Our target was bacteriophage lambda head decoration protein D from Brevibacillus, possibly one domain of it: MLTQDRNTKQMATADRLILPIAANTVIYQGGLVAINAAGEAVPAAATAGLKVAGRAEAHVDNRYSGTGENSIAVGRGIFLYRNSTANPVTAAQLLEDCFVEDDETVRVSTAGTNIRAGKVISLDAKGVWVEIR

The starting binder was a 122-residue nanobody, numbered here sequentially along the chain: QVQLVESGGGLVQAGGSLRLSCAASGLTSSIFLVGWFRQAPGKEREFVAAILKDGSTLYADSVKGRFTISRDNSKNTQYLQMNSLKPEDTAVYYCAAVTIRYGGRPTADTYWGQGTQVTVSS

The predicted pose of the binder on its target:
Amino acid sequence: MLTQDRNTKQMATADRLILPIAANTVIYQGGLVAINAAGEAVPAAATAGLKVAGRAEAHVDNRYSGTGENSIAVGRGIFLYRNSTANPVTAAQLLEDCFVEDDETVRVSTAGTNIRAGKVISLDAKGVWVEIR
Amino acid sequence: QVQLVESGGGLVQAGGSLRLSCAASGLTSSIFLVGWFRQAPGKEREFVAAILKDGSTLYADSVKGRFTISRDNSKNTQYLQMNSLKPEDTAVYYCAAVTIRYGGRPTADTYWGQGTQVTVSS
Repeated sequence: MLTQDRNTKQMATADRLILPIAANTVIYQGGLVAINAAGEAVPAAATAGLKVAGRAEAHVDNRYSGTGENSIAVGRGIFLYRNSTANPVTAAQLLEDCFVEDDETVRVSTAGTNIRAGKVISLDAKGVWVEIR
Repeated sequence: QVQLVESGGGLVQAGGSLRLSCAASGLTSSIFLVGWFRQAPGKEREFVAAILKDGSTLYADSVKGRFTISRDNSKNTQYLQMNSLKPEDTAVYYCAAVTIRYGGRPTADTYWGQGTQVTVSS
């Protein structure tokens, strides 16, 4: 039981994640990042088992190292990604989920593998504003 | 805190018109999107129309050319003008607003009104 004030320390902010990068992997700054089953960061793709984590805050090249020395900071928030040409997000998806096409592009759901990218907050001519929490 | 109040619903014959209003209070300067959604009995809520922050408008395909969304910034009120109404437009119409909080991670907050009934008879 406390009898005086406590300087309770906190860890780094909850708005960013630090993730180990998978072996033989390059992550580009601004790219959409997912976590694989091993808990490692990879570029987001329409691949079963991936879970989107956020936007890459830096360019990190892990092609020639399999060590935890290579980690990526991933930001969460609201970001502008490209809209798919083949399977575009439309106004019908406002305030609904959109899905990963690749590490720079989001789409609507398809018959294949659908990996959630985030919530569609808005659309414009440059792409889709996606909230990633 | 944001509060949205809809008005202007009612019963109208097919081919008629109604004008819905949505008055917002407790607004912050961070209003990102305002719009309308509707839900018919036994169906999921669906998008109808929206005004984006930059003033551009979006419409569901089913209402394009018949519905017009507008905003009066001096009154913090948005309007949905519904023309050439069809029985298929019968639903509860909900006003929505999206705000963005900036402080740490940007976060979108969505607010909903209580809804107003629109009934279009044949």

The site was mostly strand, with a hydrophobic patch at target A91, L94 and L95. The nanobody covered this patch with L33, F37, F47, L58, V98 and W112, while its CDR3 loop reached across target I78 and I121 toward the charged D15, R76, E131 and R133. Nothing was measured in the lab: all structures and binding effects here are computational predictions. A script chose the mutations, and each mutant was built on and compared with the best design so far, which I call the template.

According to the structural model, V98L+G104H greatly decreased binding. In the binder's CDR3, V98 had rested on target L95, and G104 had grazed target D15. The mutant could not be placed reliably on the target. Both mutations added bulk, so crowding was a plausible cause, though either could have been responsible.

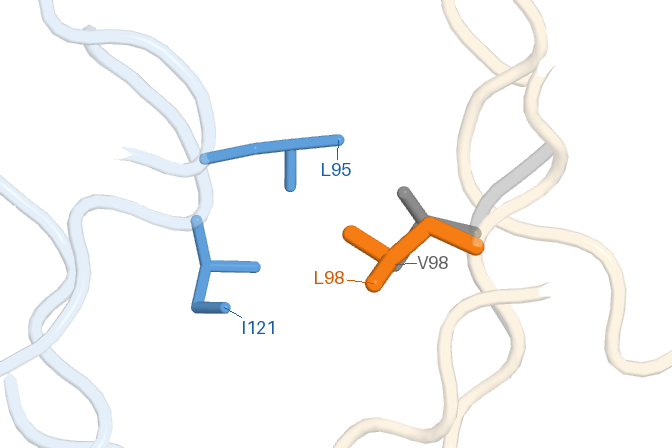
V98L beside target L95 and I121, with the old side chain gray, the new one orange and target residues blue. These views use one predicted model apiece and draw its polar contacts as dashes; the discussion ignores those that don't recur across predictions.

T110Y was expected to weaken binding. The hydroxyl of T110, in CDR3, had formed a hydrogen bond with target K119, and the mutant had no dependable pose. Tyrosine also carries a hydroxyl, but at the far end of a rigid ring, probably too far out to do the same job.

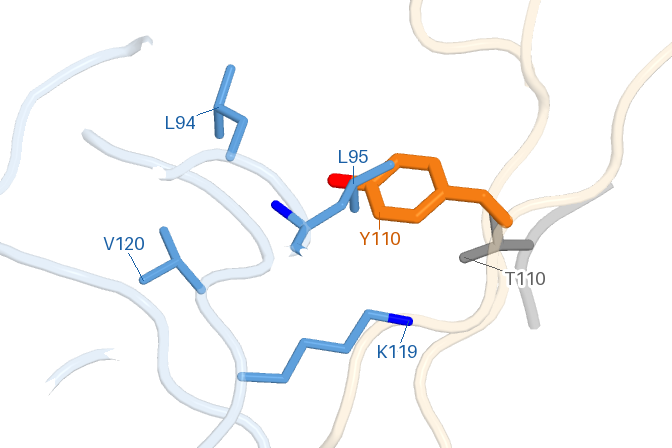
T110Y laid onto the template's pose, with target L94, L95, K119 and V120.

Predicted affinity following L58Y+T110L turned out lower. Binder L58, in CDR2, had leaned on the target's helical A91, and leucine at 110 could not supply threonine's hydrogen bond to target K119. With the new arrangement uncertain, I could not assign the loss to either mutation.

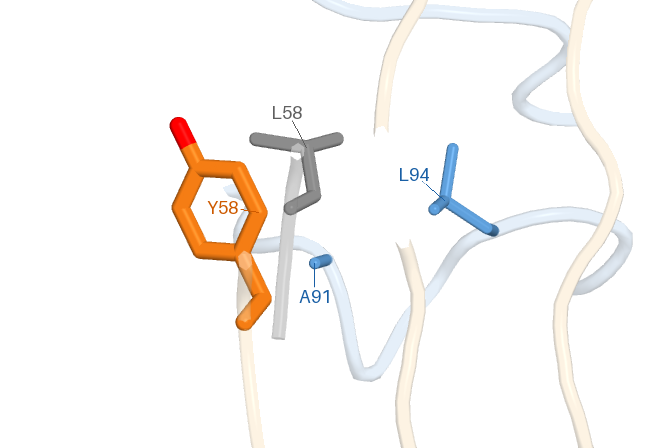
L58Y near target A91 and L94.

Modelled engagement of the target by the I100L+Y102D+T110L mutant waned sharply. Binder I100 had sat against target I78, whereas Y102 had no stable partner. No convincing complex emerged. Reshaping the contact at 100 while removing the hydroxyl at 110 may have been costly, and the added charge could also have mattered.

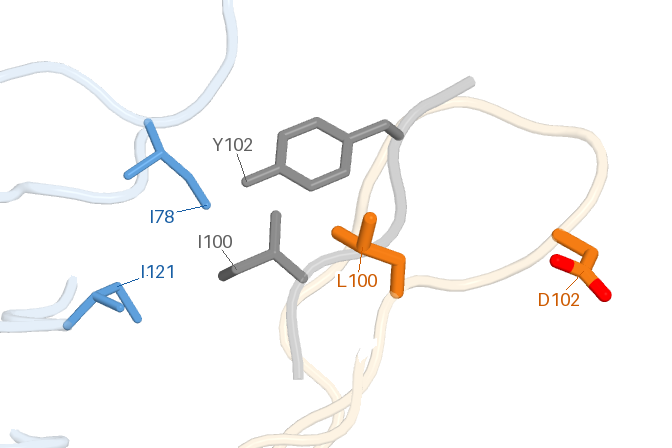
I100L and Y102D laid onto the template's pose, with target I78 and I121.

In this model, L33N+L52F+T107V appeared to leave the nanobody much worse at binding. CDR1's L33 had met target L94, while binder L52 skimmed target S122 and L123, and binder T107 skimmed target I78, E131 and R133. The mutant's placement was unresolved. A polar asparagine facing a greasy leucine was one suspect among the three changes.

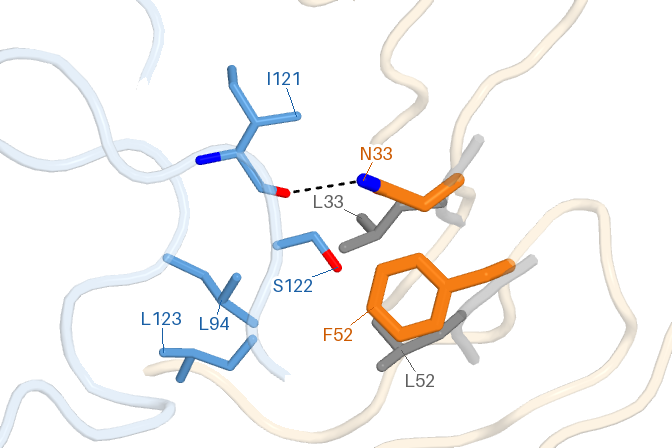
L33N and L52F with target L94, I121, S122 and L123.

The way I see it, L52V was a predicted gain for binding. In CDR2, leucine had brushed target S122 and L123, and the shorter valine brushed only S122. Binder L58 also lost its packing against target A91. These contacts did not explain the gain, although a smaller residue may have let the surfaces settle differently. L52V entered the template.

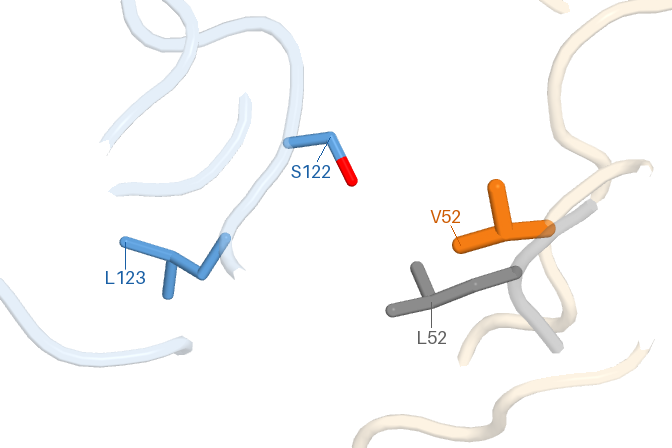
L52V next to target S122 and L123.

According to the structural model, I100G+R105Q+P106I decreased binding substantially. Glycine gave up I100's contact with target I78. Binder R105 had been lying against target D15, R76 and R133, but glutamine only grazed D15. At binder position 106, isoleucine kept target A12 and G77, added T13 and A14, and lost I78. Uncovering that hydrophobic residue seemed a likely contributor.

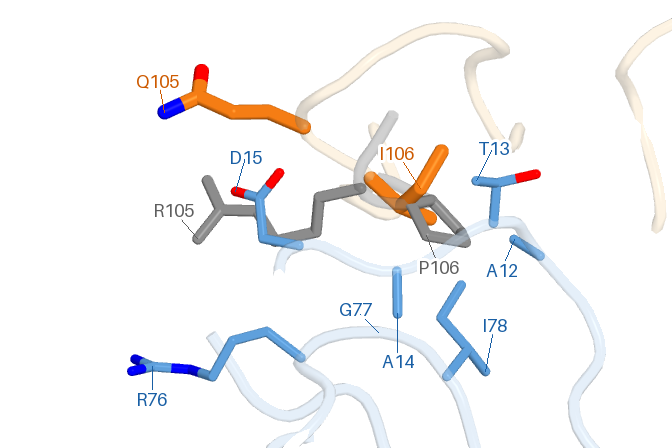
P106I and R105Q among target A12 to D15 and R76 to I78.

V52A+A108Y was expected to weaken binding severely. Binder V52 had made only light contact with target S122, but A108 had nestled against target I121, its backbone hydrogen-bonded to E131 and R133. The mutant gave no trustworthy pose. I suspect tyrosine did not fit where the backbone approached so closely, though it was never tested alone.

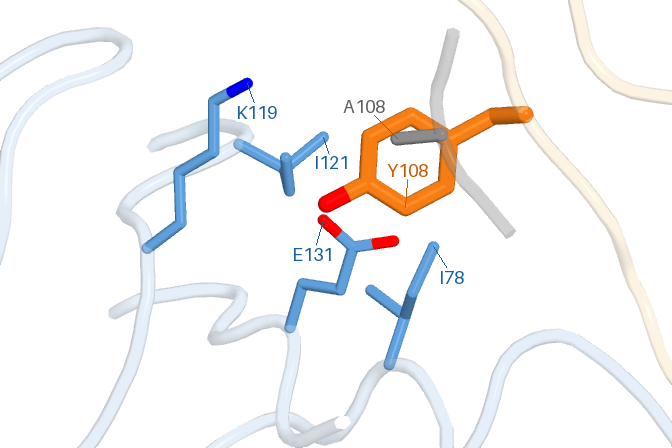
A108Y laid onto the template's pose, with target I78, K119, I121 and E131.

Computed affinity following S30R+R105Y+T110I turned out higher. Binder position 30 had no lasting target contact before or after. Tyrosine at 105 lay against target D15, R76 and G77, removing a positive charge that had sat close to R76. Binder T110 by now only skimmed target L95 and K119, and isoleucine packed against both. Less repulsion and better hydrophobic contact could each have helped, and all three mutations joined the template.

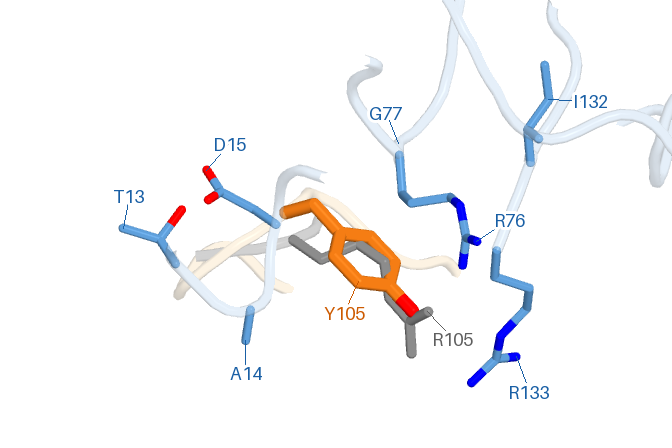
R105Y with target residues including D15, R76, G77 and R133.

Predicted engagement by the A50D+V98S+I110M mutant fell steeply. Binder A50 had been at the edge of target L94, V98 on L95, and I110 on L95 and K119. The new contacts could not be established. Bringing a charge and a hydroxyl to the leucine patch probably hurt, since polar groups are costly to bury without partners.

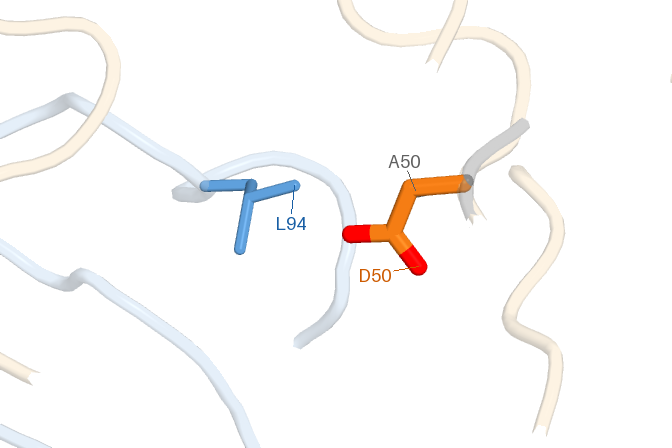
A50D laid onto the template's pose, beside target L94.

In this model, I100W appeared to make the nanobody a far poorer binder. Isoleucine had packed against target I78, which the larger tryptophan hardly touched. Binder Y105 also lost target R76 and G77, and binder P106 lost I78. Because this mutation came alone, it suggested that an oversized ring at 100 could displace the neighboring stretch of CDR3.

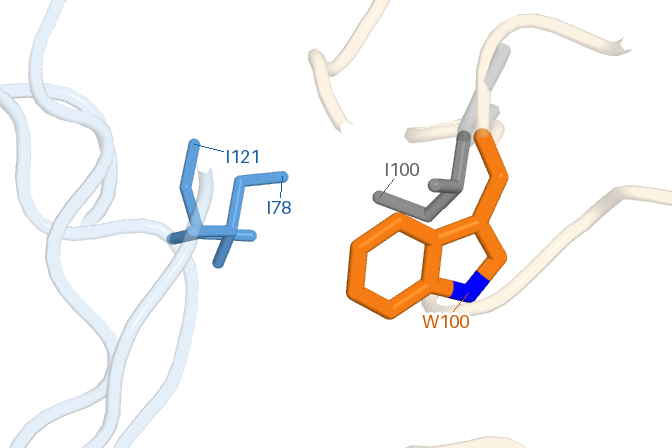
I100W with target I78 and I121.

As I read the prediction, S56N+L58Y+Y105R was a large loss for binding. Binder position 56 stayed without a steady partner. Tyrosine at 58 traded leucine's contact with target L94 for A91 and L123, including a hydrogen bond to the L123 backbone, and binder L33 lost L94 too. Arginine at 105 made a backbone hydrogen bond with target D15 but again sat near R76. Repulsion and reduced cover of L94 may have outweighed the new bonds.

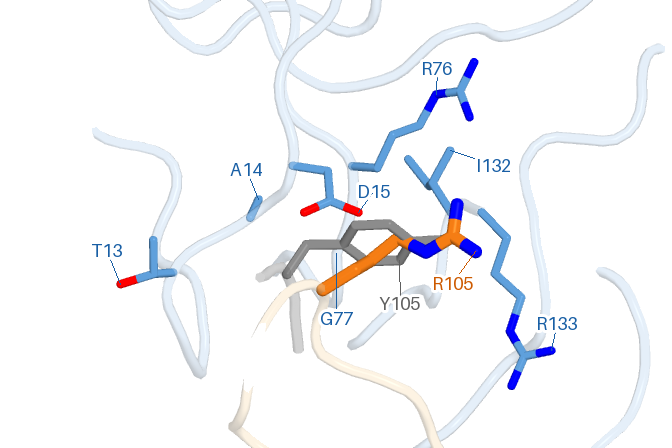
Y105R with target residues including D15, R76, G77 and R133.

According to the structural model, L58I+Y105K+I110L decreased binding. Binder position 58 went from packing against target L94 to glancing contacts with A91, L94, S122 and L123. Lysine at 105 left target D15, R76 and G77 and just reached T13 and A14, while leucine at 110 kept target L95 but lost K119. Elsewhere, binder F32 and Y102 picked up target M11, and binder P106 gained target A12, but binder A108 came off target I121. The nanobody seemed to have shifted to a less favorable position.

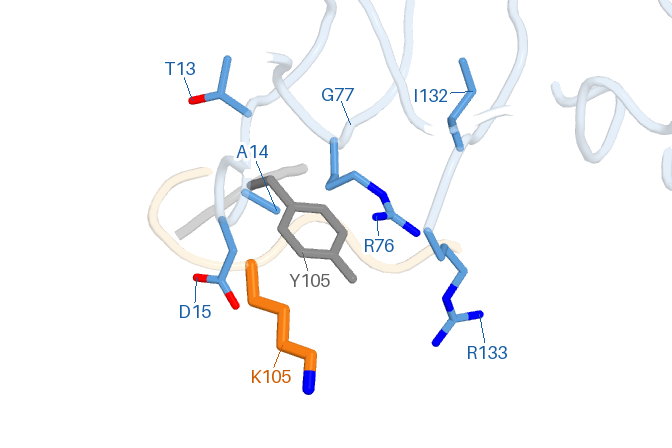
Y105K with target residues including T13, A14, D15 and R76.

Y59K+P106W was expected to improve binding. Lysine at binder position 59 grazed target A91, as tyrosine had, and tryptophan at 106 rested on target I78, as proline had. The new contacts arose elsewhere: framework R45 formed a salt bridge with target E96, and binder T107 settled against target R133. A small adjustment of the interface may have helped, but neither mutation could take sole credit. Both went into the template.

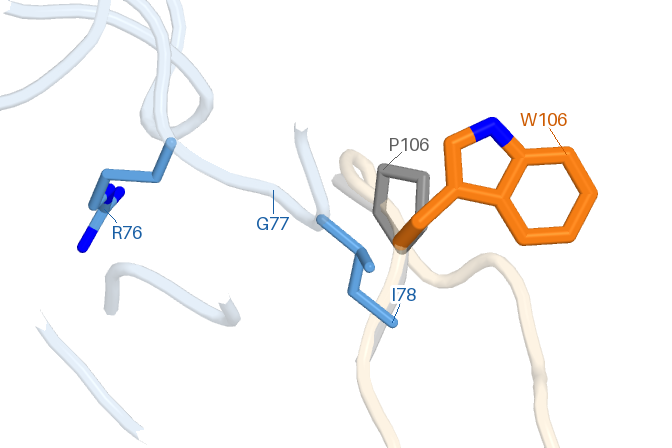
P106W beside target R76, G77 and I78.

Modelled affinity following Y102L+T107S+I110F turned out much lower. Binder Y102 had lacked a regular partner, T107 had touched target R133, and I110 had spanned target L95 and K119. No reliable pose was found. Serine removed a potentially useful methyl group, and the ring at 110 recalled T110Y, suggesting that aromatics fit poorly there.

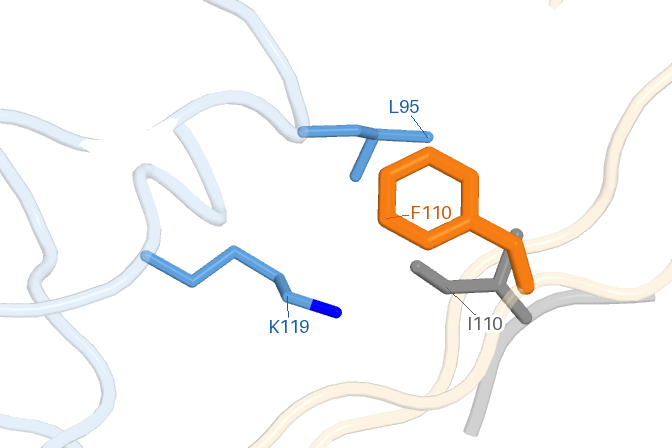
I110F laid onto the template's pose, with target L95 and K119.

The best design overall carried S30R+L52V+Y59K+R105Y+P106W+T110I: QVQLVESGGGLVQAGGSLRLSCAASGLTSRIFLVGWFRQAPGKEREFVAAIVKDGSTLKADSVKGRFTISRDNSKNTQYLQMNSLKPEDTAVYYCAAVTIRYGGYWTADIYWGQGTQVTVSS

It was predicted to bind far better than the starting nanobody, with moderate confidence in the modelled interface.

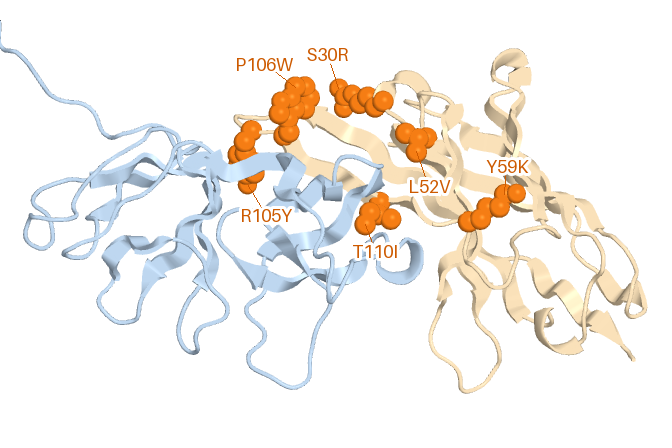
The whole final complex, with the target pale blue, the binder pale orange and side chains that differ from the start as orange spheres.

The predictions favored hydrophobic cover for target L94 and L95, supplied by binder L33, F37, F47, L58, V98 and I110, with F32 on target I121 and S122 and R45 paired with target E96. In CDR3, they favored isoleucine at 100 and tryptophan at 106 over target I78, an uncharged aromatic at 105 beside target R76, and a small residue at 108, whose backbone bonded to target E131 and R133. Valine was preferred to leucine at binder position 52. The clearest things to avoid were tryptophan at 100 and tyrosine at 110, each tested alone. More tentatively, the combined mutants argued against bulk at 108, positive charge at 105, and polar side chains facing the target's leucine patch.